Mutating a Minibinder Against a Vibrio Cytochrome P460 Domain Protein

The starting design was a 73-residue minibinder set against a largely helical face of a cytochrome P460 domain-containing protein from Vibrio. All structures and binding outcomes here were computed from models, not measured.

Target sequence: MAESLASYPVGWDSWTEVRQGMIYPAASEPPASASLFRQAVFQSYNWVNGSQGSSVAIFVNPSKLEQYLSHGPYSDGPTIVAYAEEAGLILVTEHIGGEAIFGSYNTKGEDVSHSHYSLRPDVCESCHSTYQEYCSHGVCSDFDEKQKSFK

Starting binder: GLEIEISYLNEDYKPPKEVIEKIKELLLKHPEKVIEKLKENGGMNYVIKVDGKVFFGPPLYSVEDVEEMFSSI

The end of the binder's second helix and the following loop made backbone hydrogen bonds to target Gln43, Ser44 and Asn46, with binder Phe56 packed nearby. Other binder side chains, mostly from loops, met the target between Tyr117 and Tyr131. Each mutant was built on and compared with the best design so far, called the parent.

(1) L38Y replaced a second-helix leucine whose backbone hydrogen-bonded to target Gln43. Against the parent, it likely lost on predicted binding. No reliable complex emerged. Tyrosine has the same backbone, so its bulky ring may have disturbed the helix end.

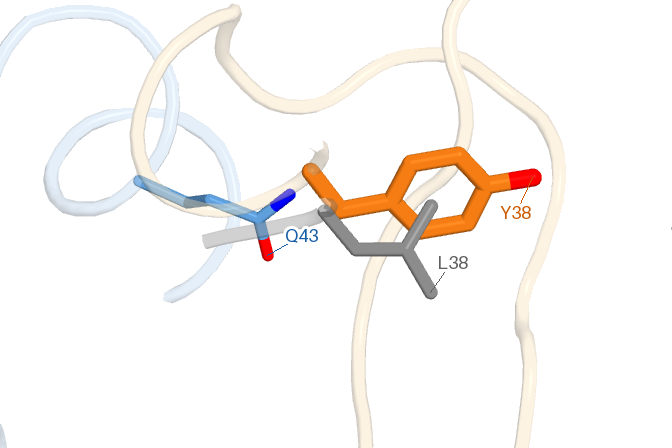
L38Y is shown with target Gln43, with the old side chain gray, the new one orange and target residues blue. Here and below, any dashes link polar atoms that lie close in one sampled model; only those that persist from model to model count as bonds in the text.

(2) Y13R+M44F+N45E+Y61H altered four loop residues. On the target, Tyr13 packed on Ser126, Met44 met Val123 and Tyr131, Asn45 grazed Ser126 and Thr130, and Tyr61 hydrogen-bonded to Asp122. The binder's predicted grip was loosened. Its placement became uncertain, and no single mutation could be blamed.

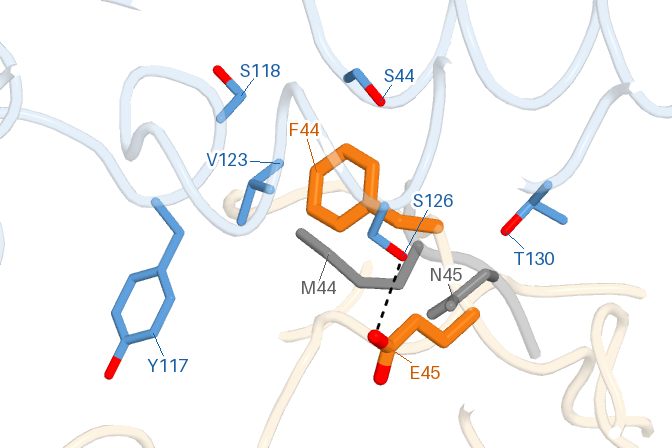
M44F and N45E are shown with target Val123, Ser126 and Thr130.

(3) L60S changed a loop leucine that only brushed target Tyr117. Predicted recognition of the target was intact, but the parent was kept. Ser60 made no lasting contact, and binder Asn41 lost its packing on Tyr117, suggesting that neither contact mattered much here.

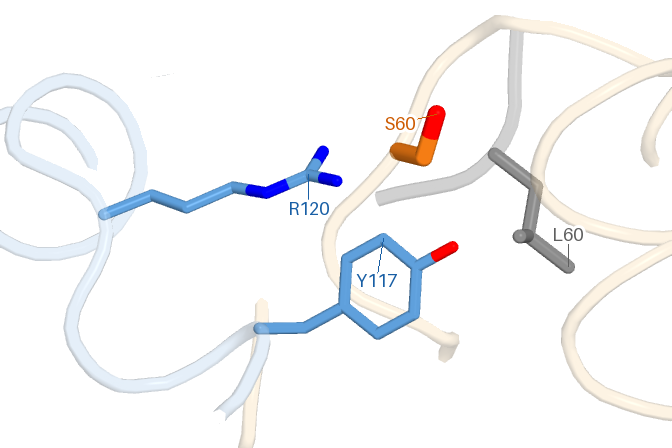
L60S is shown with target Tyr117 and Arg120.

(4) In E40M+G42S+F56Y, Glu40 had grazed target Trp47 and His116, and Gly42 target Gln43, Ser44 and Ser118. Phe56, on the third strand, had packed on target Leu36, Gln39, Ala40 and Gln43. Predicted binding was weaker, with no dependable pose. An added hydroxyl at either 42 or 56 may have lacked room.

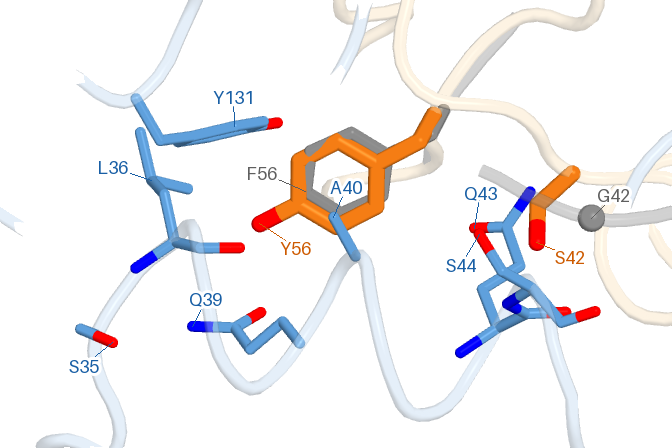
F56Y and G42S are overlaid on the parent's pose, with target Leu36, Gln39, Ala40, Gln43 and Ser44.

(5) N10H+Y13G+G42R+P59K changed Tyr13 and Gly42 again, along with Asn10, hydrogen-bonded to target Thr130, and Pro59, packed on target Tyr117 and Val123. In the model, it seemed to disfavor complex formation. No clear arrangement was found. Moving glycines and removing proline may have reshaped the contacting loops.

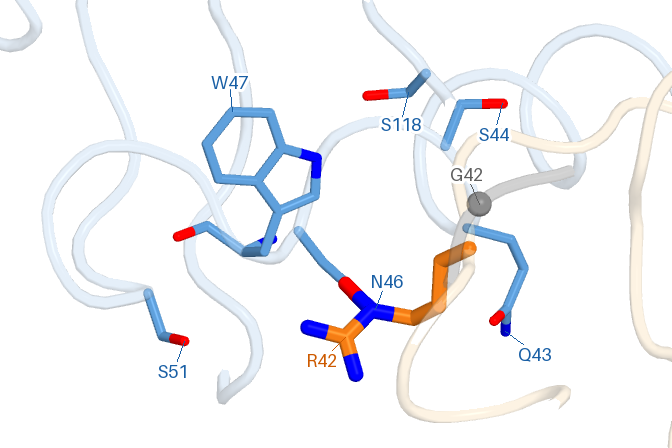
G42R is shown with target Gln43, Ser44 and Ser118.

(6) L9Y+Y13D+M44E+N45E replaced loop residue Leu9, packed on target Thr130 and Tyr131, and three residues facing the target's Val123–Tyr131 stretch. It was predicted to bind less well than the parent, and could not be placed reliably. Three new carboxylates near target Asp122 and Glu125 plausibly brought repulsion.

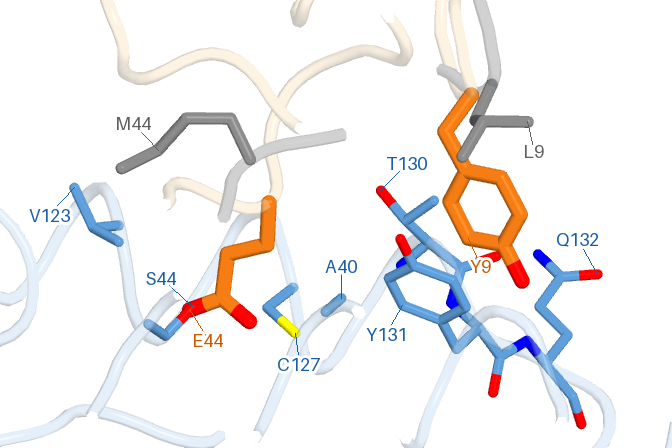
M44E and L9Y are overlaid on the parent's pose, with target Val123, Thr130 and Tyr131.

(7) The binder was altered by Y13W+N45R+V54N. Tyr13 and Asn45 had bordered target Ser126, while Val54 had lightly touched target Leu36 and Gln39. Its modelled grip was loosened, and its position was unresolved. Larger loop side chains or a strand weakened by asparagine could each have been responsible.

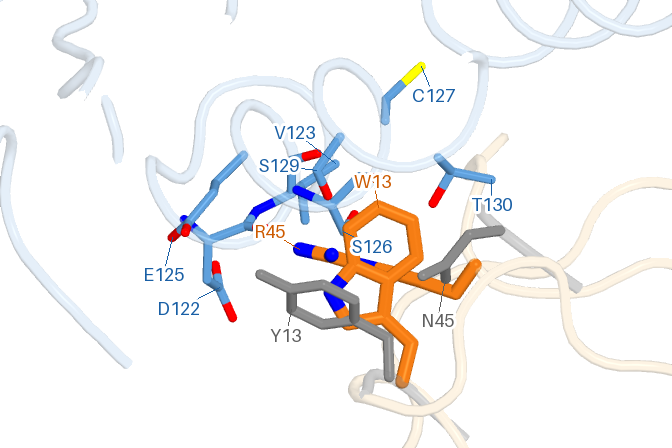
Y13W and N45R are overlaid on the parent's pose, with target Glu125, Ser126 and Thr130.

(8) In E40R+F55V+Y61W+D65E, Glu40 had skimmed target Trp47 and His116, Phe55 had skimmed target Gln43, Tyr61 had hydrogen-bonded to target Asp122, and Asp65 had no steady contact. Predicted recognition was better, and this mutant became the parent. Arg40 made a backbone hydrogen bond to target His116, Trp61 grazed target Arg120 and Asp122, and positions 55 and 65 gained no contacts. Binder Leu9 traded target Thr130 for Leu36, and Met44 gained target Ser126. Arg40 was a plausible contributor, but was not tested alone.

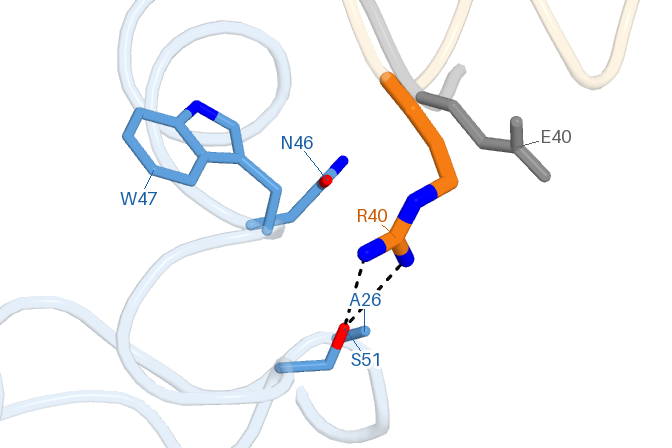
E40R is shown with target Ala26, Asn46, Trp47 and Ser51.

(9) L9N+R40E+N41F+G42T changed Leu9, packed on target Leu36 and Tyr131, and three consecutive residues. Arg40 bonded to target His116, Asn41 packed on target Tyr117, and Gly42 now made backbone hydrogen bonds to target Gln43 and Ser118. Predicted binding was far weaker, with no credible pose. A branched threonine in place of glycine may have distorted this segment, though the other mutations were also suspects.

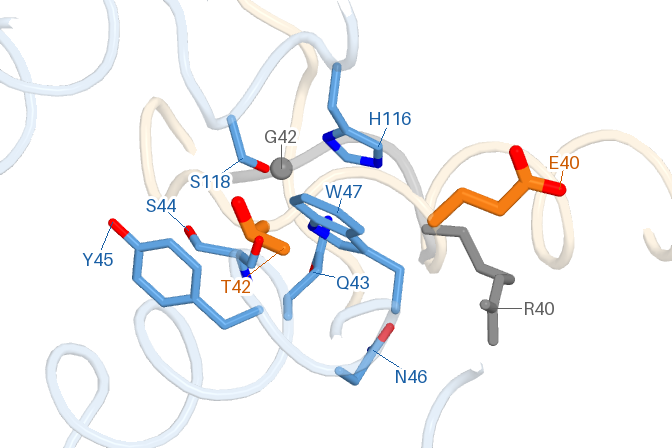
G42T and R40E are overlaid on the parent's pose, with target Gln43, Trp47, His116 and Ser118.

(10) N45P replaced a loop asparagine that now hydrogen-bonded to target Ser126 and packed on target Thr130. It was predicted to favor complex formation greatly, and was carried forward. Pro45 gave up the hydrogen bond and packed on both residues. Its ring probably fitted this surface while holding the loop in a suitable shape, which the glutamate and arginine tried earlier could not do in the same way.

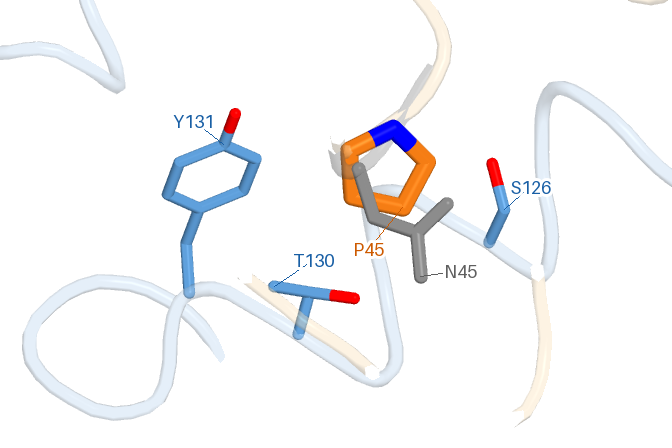
N45P is shown with target Ser126, Thr130 and Tyr131.

(11) L38T+V55F+E68L changed Leu38, backbone-bonded to target Gln43, Val55, which grazed that residue, and Glu68, a third-helix residue without steady target contact. It likely won on predicted binding, and became the parent. Thr38 kept the bond, the restored Phe55 still only grazed Gln43, and Leu68 stayed clear of the target. These contacts did not explain the gain.

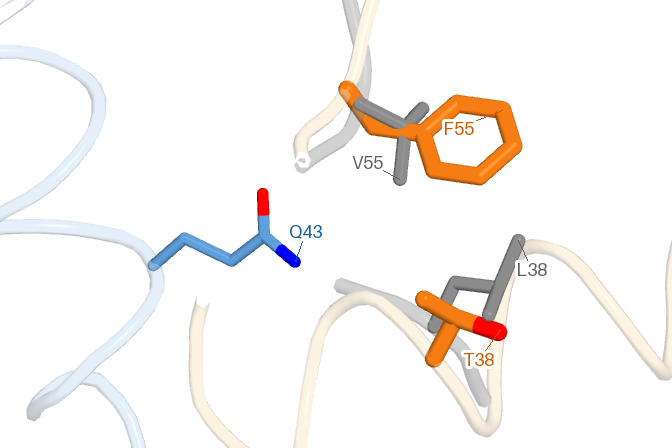
L38T and V55F are shown with target Gln43.

(12) The binder was altered by N10H alone, where asparagine had packed on and hydrogen-bonded to target Thr130. Its predicted grip stayed about as it was, and the parent was retained. His10 kept only the packing, while binder Tyr13 gained contact with target Ser129. The hydrogen bond therefore appeared dispensable.

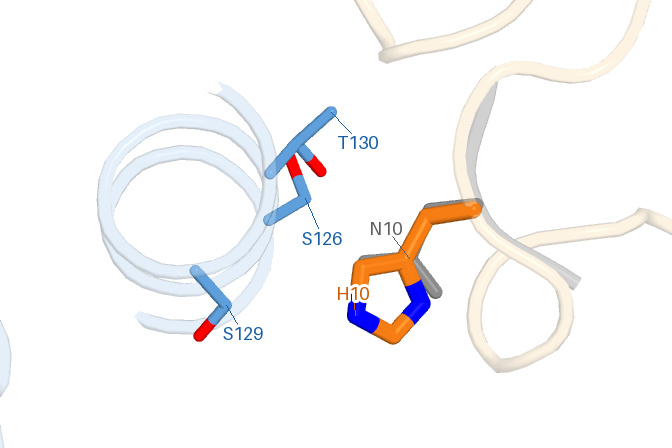
N10H is shown with target Ser126, Ser129 and Thr130.

(13) In K39I+F55L+L60F, Lys39 had formed a salt bridge with target Glu29 and a backbone hydrogen bond to target Asn46. Phe55 and Leu60 had only brushed target Gln43 and Tyr117, respectively. Predicted recognition was far poorer, and no trustworthy complex resulted. Since positions 55 and 60 had tolerated other changes, losing the lysine's charge was a reasonable suspect.

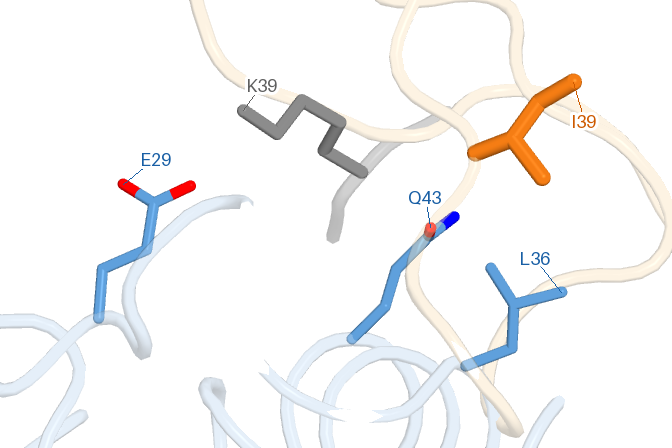
K39I is overlaid on the parent's pose, with target Glu29, Leu36 and Gln43.

(14) K39D+G42N+F56Q replaced the same lysine, the glycine bonded to target Gln43, and the ring packed on target Leu36, Gln39, Ala40 and Gln43. Computed binding was much weaker, with no settled pose. Aspartate could have repelled target Glu29, and glutamine offered less nonpolar surface than phenylalanine.

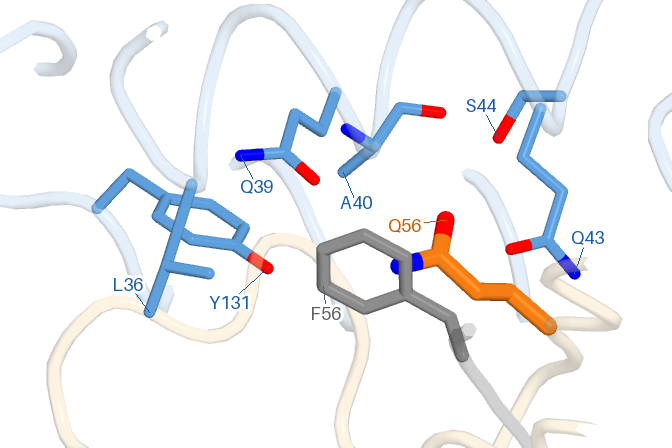
F56Q is overlaid on the parent's pose, with target Leu36, Gln39, Ala40 and Gln43.

(15) Y13K+G42R+G43L changed Tyr13, now hydrogen-bonded to target Glu125 and packed on it and Ser126, and both glycines, whose backbones bonded to target Gln43 and Ser44. The model suggested that it strongly disfavored complex formation. The binder found no definite position, perhaps because large side chains kept its backbone from approaching the target.

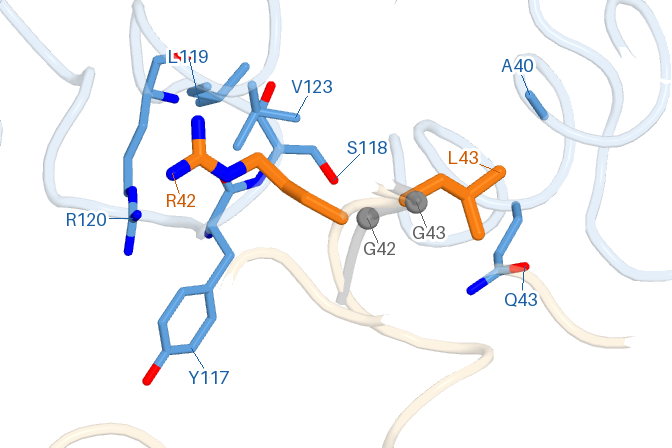
G42R and G43L are overlaid on the parent's pose, with target Gln43, Tyr117, Ser118 and Val123.

(16) R40E+G42R+G43P replaced those glycines and Arg40, which now packed on target Trp47 and hydrogen-bonded to target Ser51 as well as His116. It likely lost heavily on predicted binding, and its placement was unreliable. Proline lacks a backbone NH and cannot adopt many glycine conformations, so the loop may have been bent out of shape.

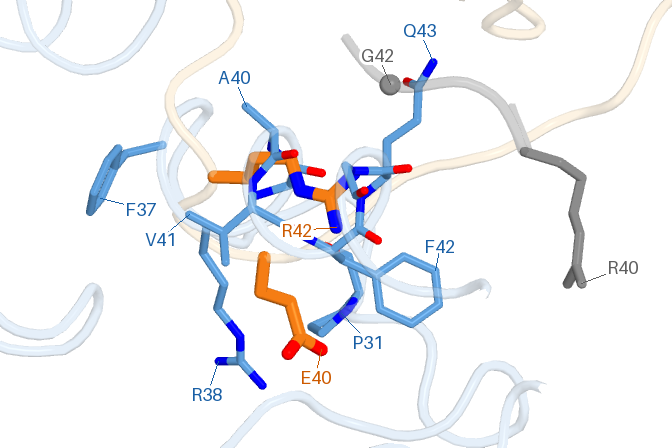
R40E and G42R are overlaid on the parent's pose, with target Gln39, Ala40, Gln43 and Ser44.

(17) The binder was altered by L9Q+N41S+F56W. Leu9 and Phe56 had both packed on target Leu36, and Asn41 on target Tyr117. Its predicted grip was greatly loosened, leaving no convincing pose. Glutamine may have been too polar for that patch, or tryptophan too large.

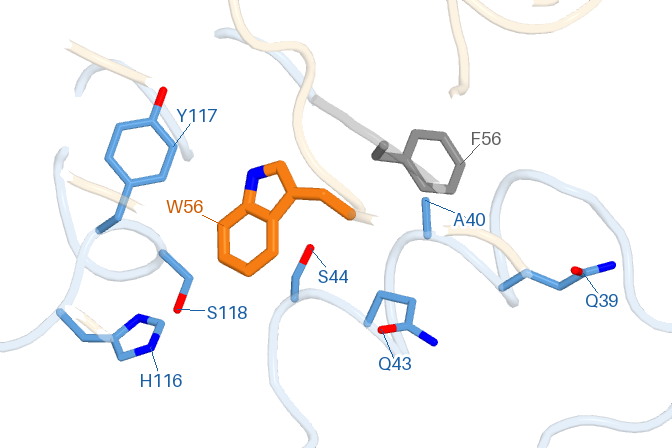
F56W is shown with target Gln39, Ala40, Gln43 and Ser44.

(18) R40K+G42M+P59L changed Arg40 and Gly42, bonded as before, and Pro59, which packed on target Tyr117 and Val123 and made a backbone hydrogen bond to target Arg120. Predicted recognition was far poorer. Lys40 only grazed target Trp47 and His116, and Met42 packed on target Gln43 without the hydrogen bond. Leu59 bonded to target Tyr117 and Arg120 and packed on Asp122. Binder Met44 and Pro58 gained contacts, but Leu9 lost target Leu36 and Pro45 lost target Ser126 and Thr130. The interface had apparently shifted, and positive charge at 40 did not suffice to preserve it.

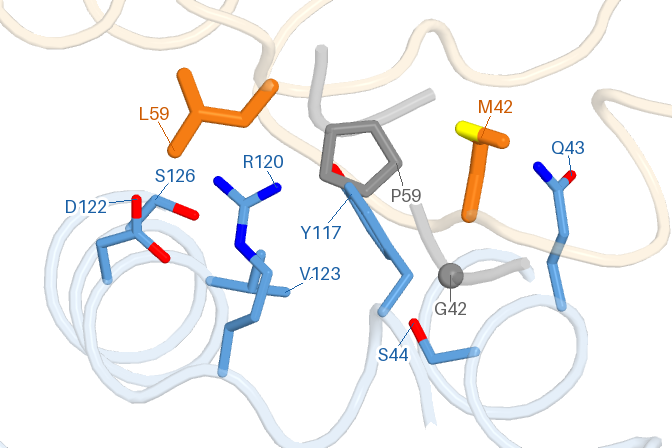
P59L and G42M are shown with target Gln43, Tyr117, Arg120, Asp122 and Val123.

The best design was mutant 11, which carried L38T+E40R+N45P+Y61W+D65E+E68L relative to the start. It was predicted to bind far better, with a confidently modelled interface.

Final binder: GLEIEISYLNEDYKPPKEVIEKIKELLLKHPEKVIEKTKRNGGMPYVIKVDGKVFFGPPLWSVEEVELMFSSI

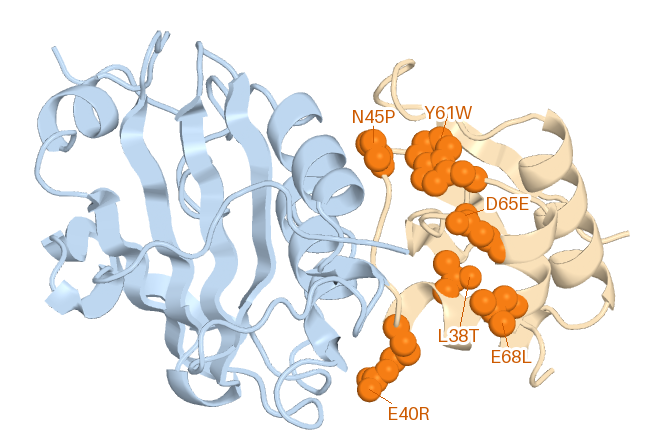
The final complex is shown with the target pale blue, the binder pale orange and side chains differing from the start as orange spheres.

The predictions favored a binder whose residues 38–45 lay close against the target, with backbone hydrogen bonds to target Gln43, Ser44, Asn46 and His116. The preferred segment had threonine at 38, lysine at 39 for target Glu29, arginine at 40 for target Trp47 and Ser51, and glycines at 42 and 43. It ended with Met44 on target Val123 and Ser126, and Pro45, the clearest single gain, on target Ser126 and Thr130.

Around it, the favored design kept nonpolar Leu9 and Phe56 on target Leu36, Pro59 on target Tyr117 and Val123, and aromatic hydrogen-bond donors at 13 and 61 for target Glu125 and Asp122. Binder Asn41 and Met69 also packed on target Tyr117, while positions 10, 55 and 60 allowed some variation. The predictions argued against tyrosine at 38, any side chain at 42 or 43, losing Lys39 or Arg40, replacing Phe56, and acidic residues facing the target's Asp122–Thr130 helix. Of these, only tyrosine at 38 was tested alone.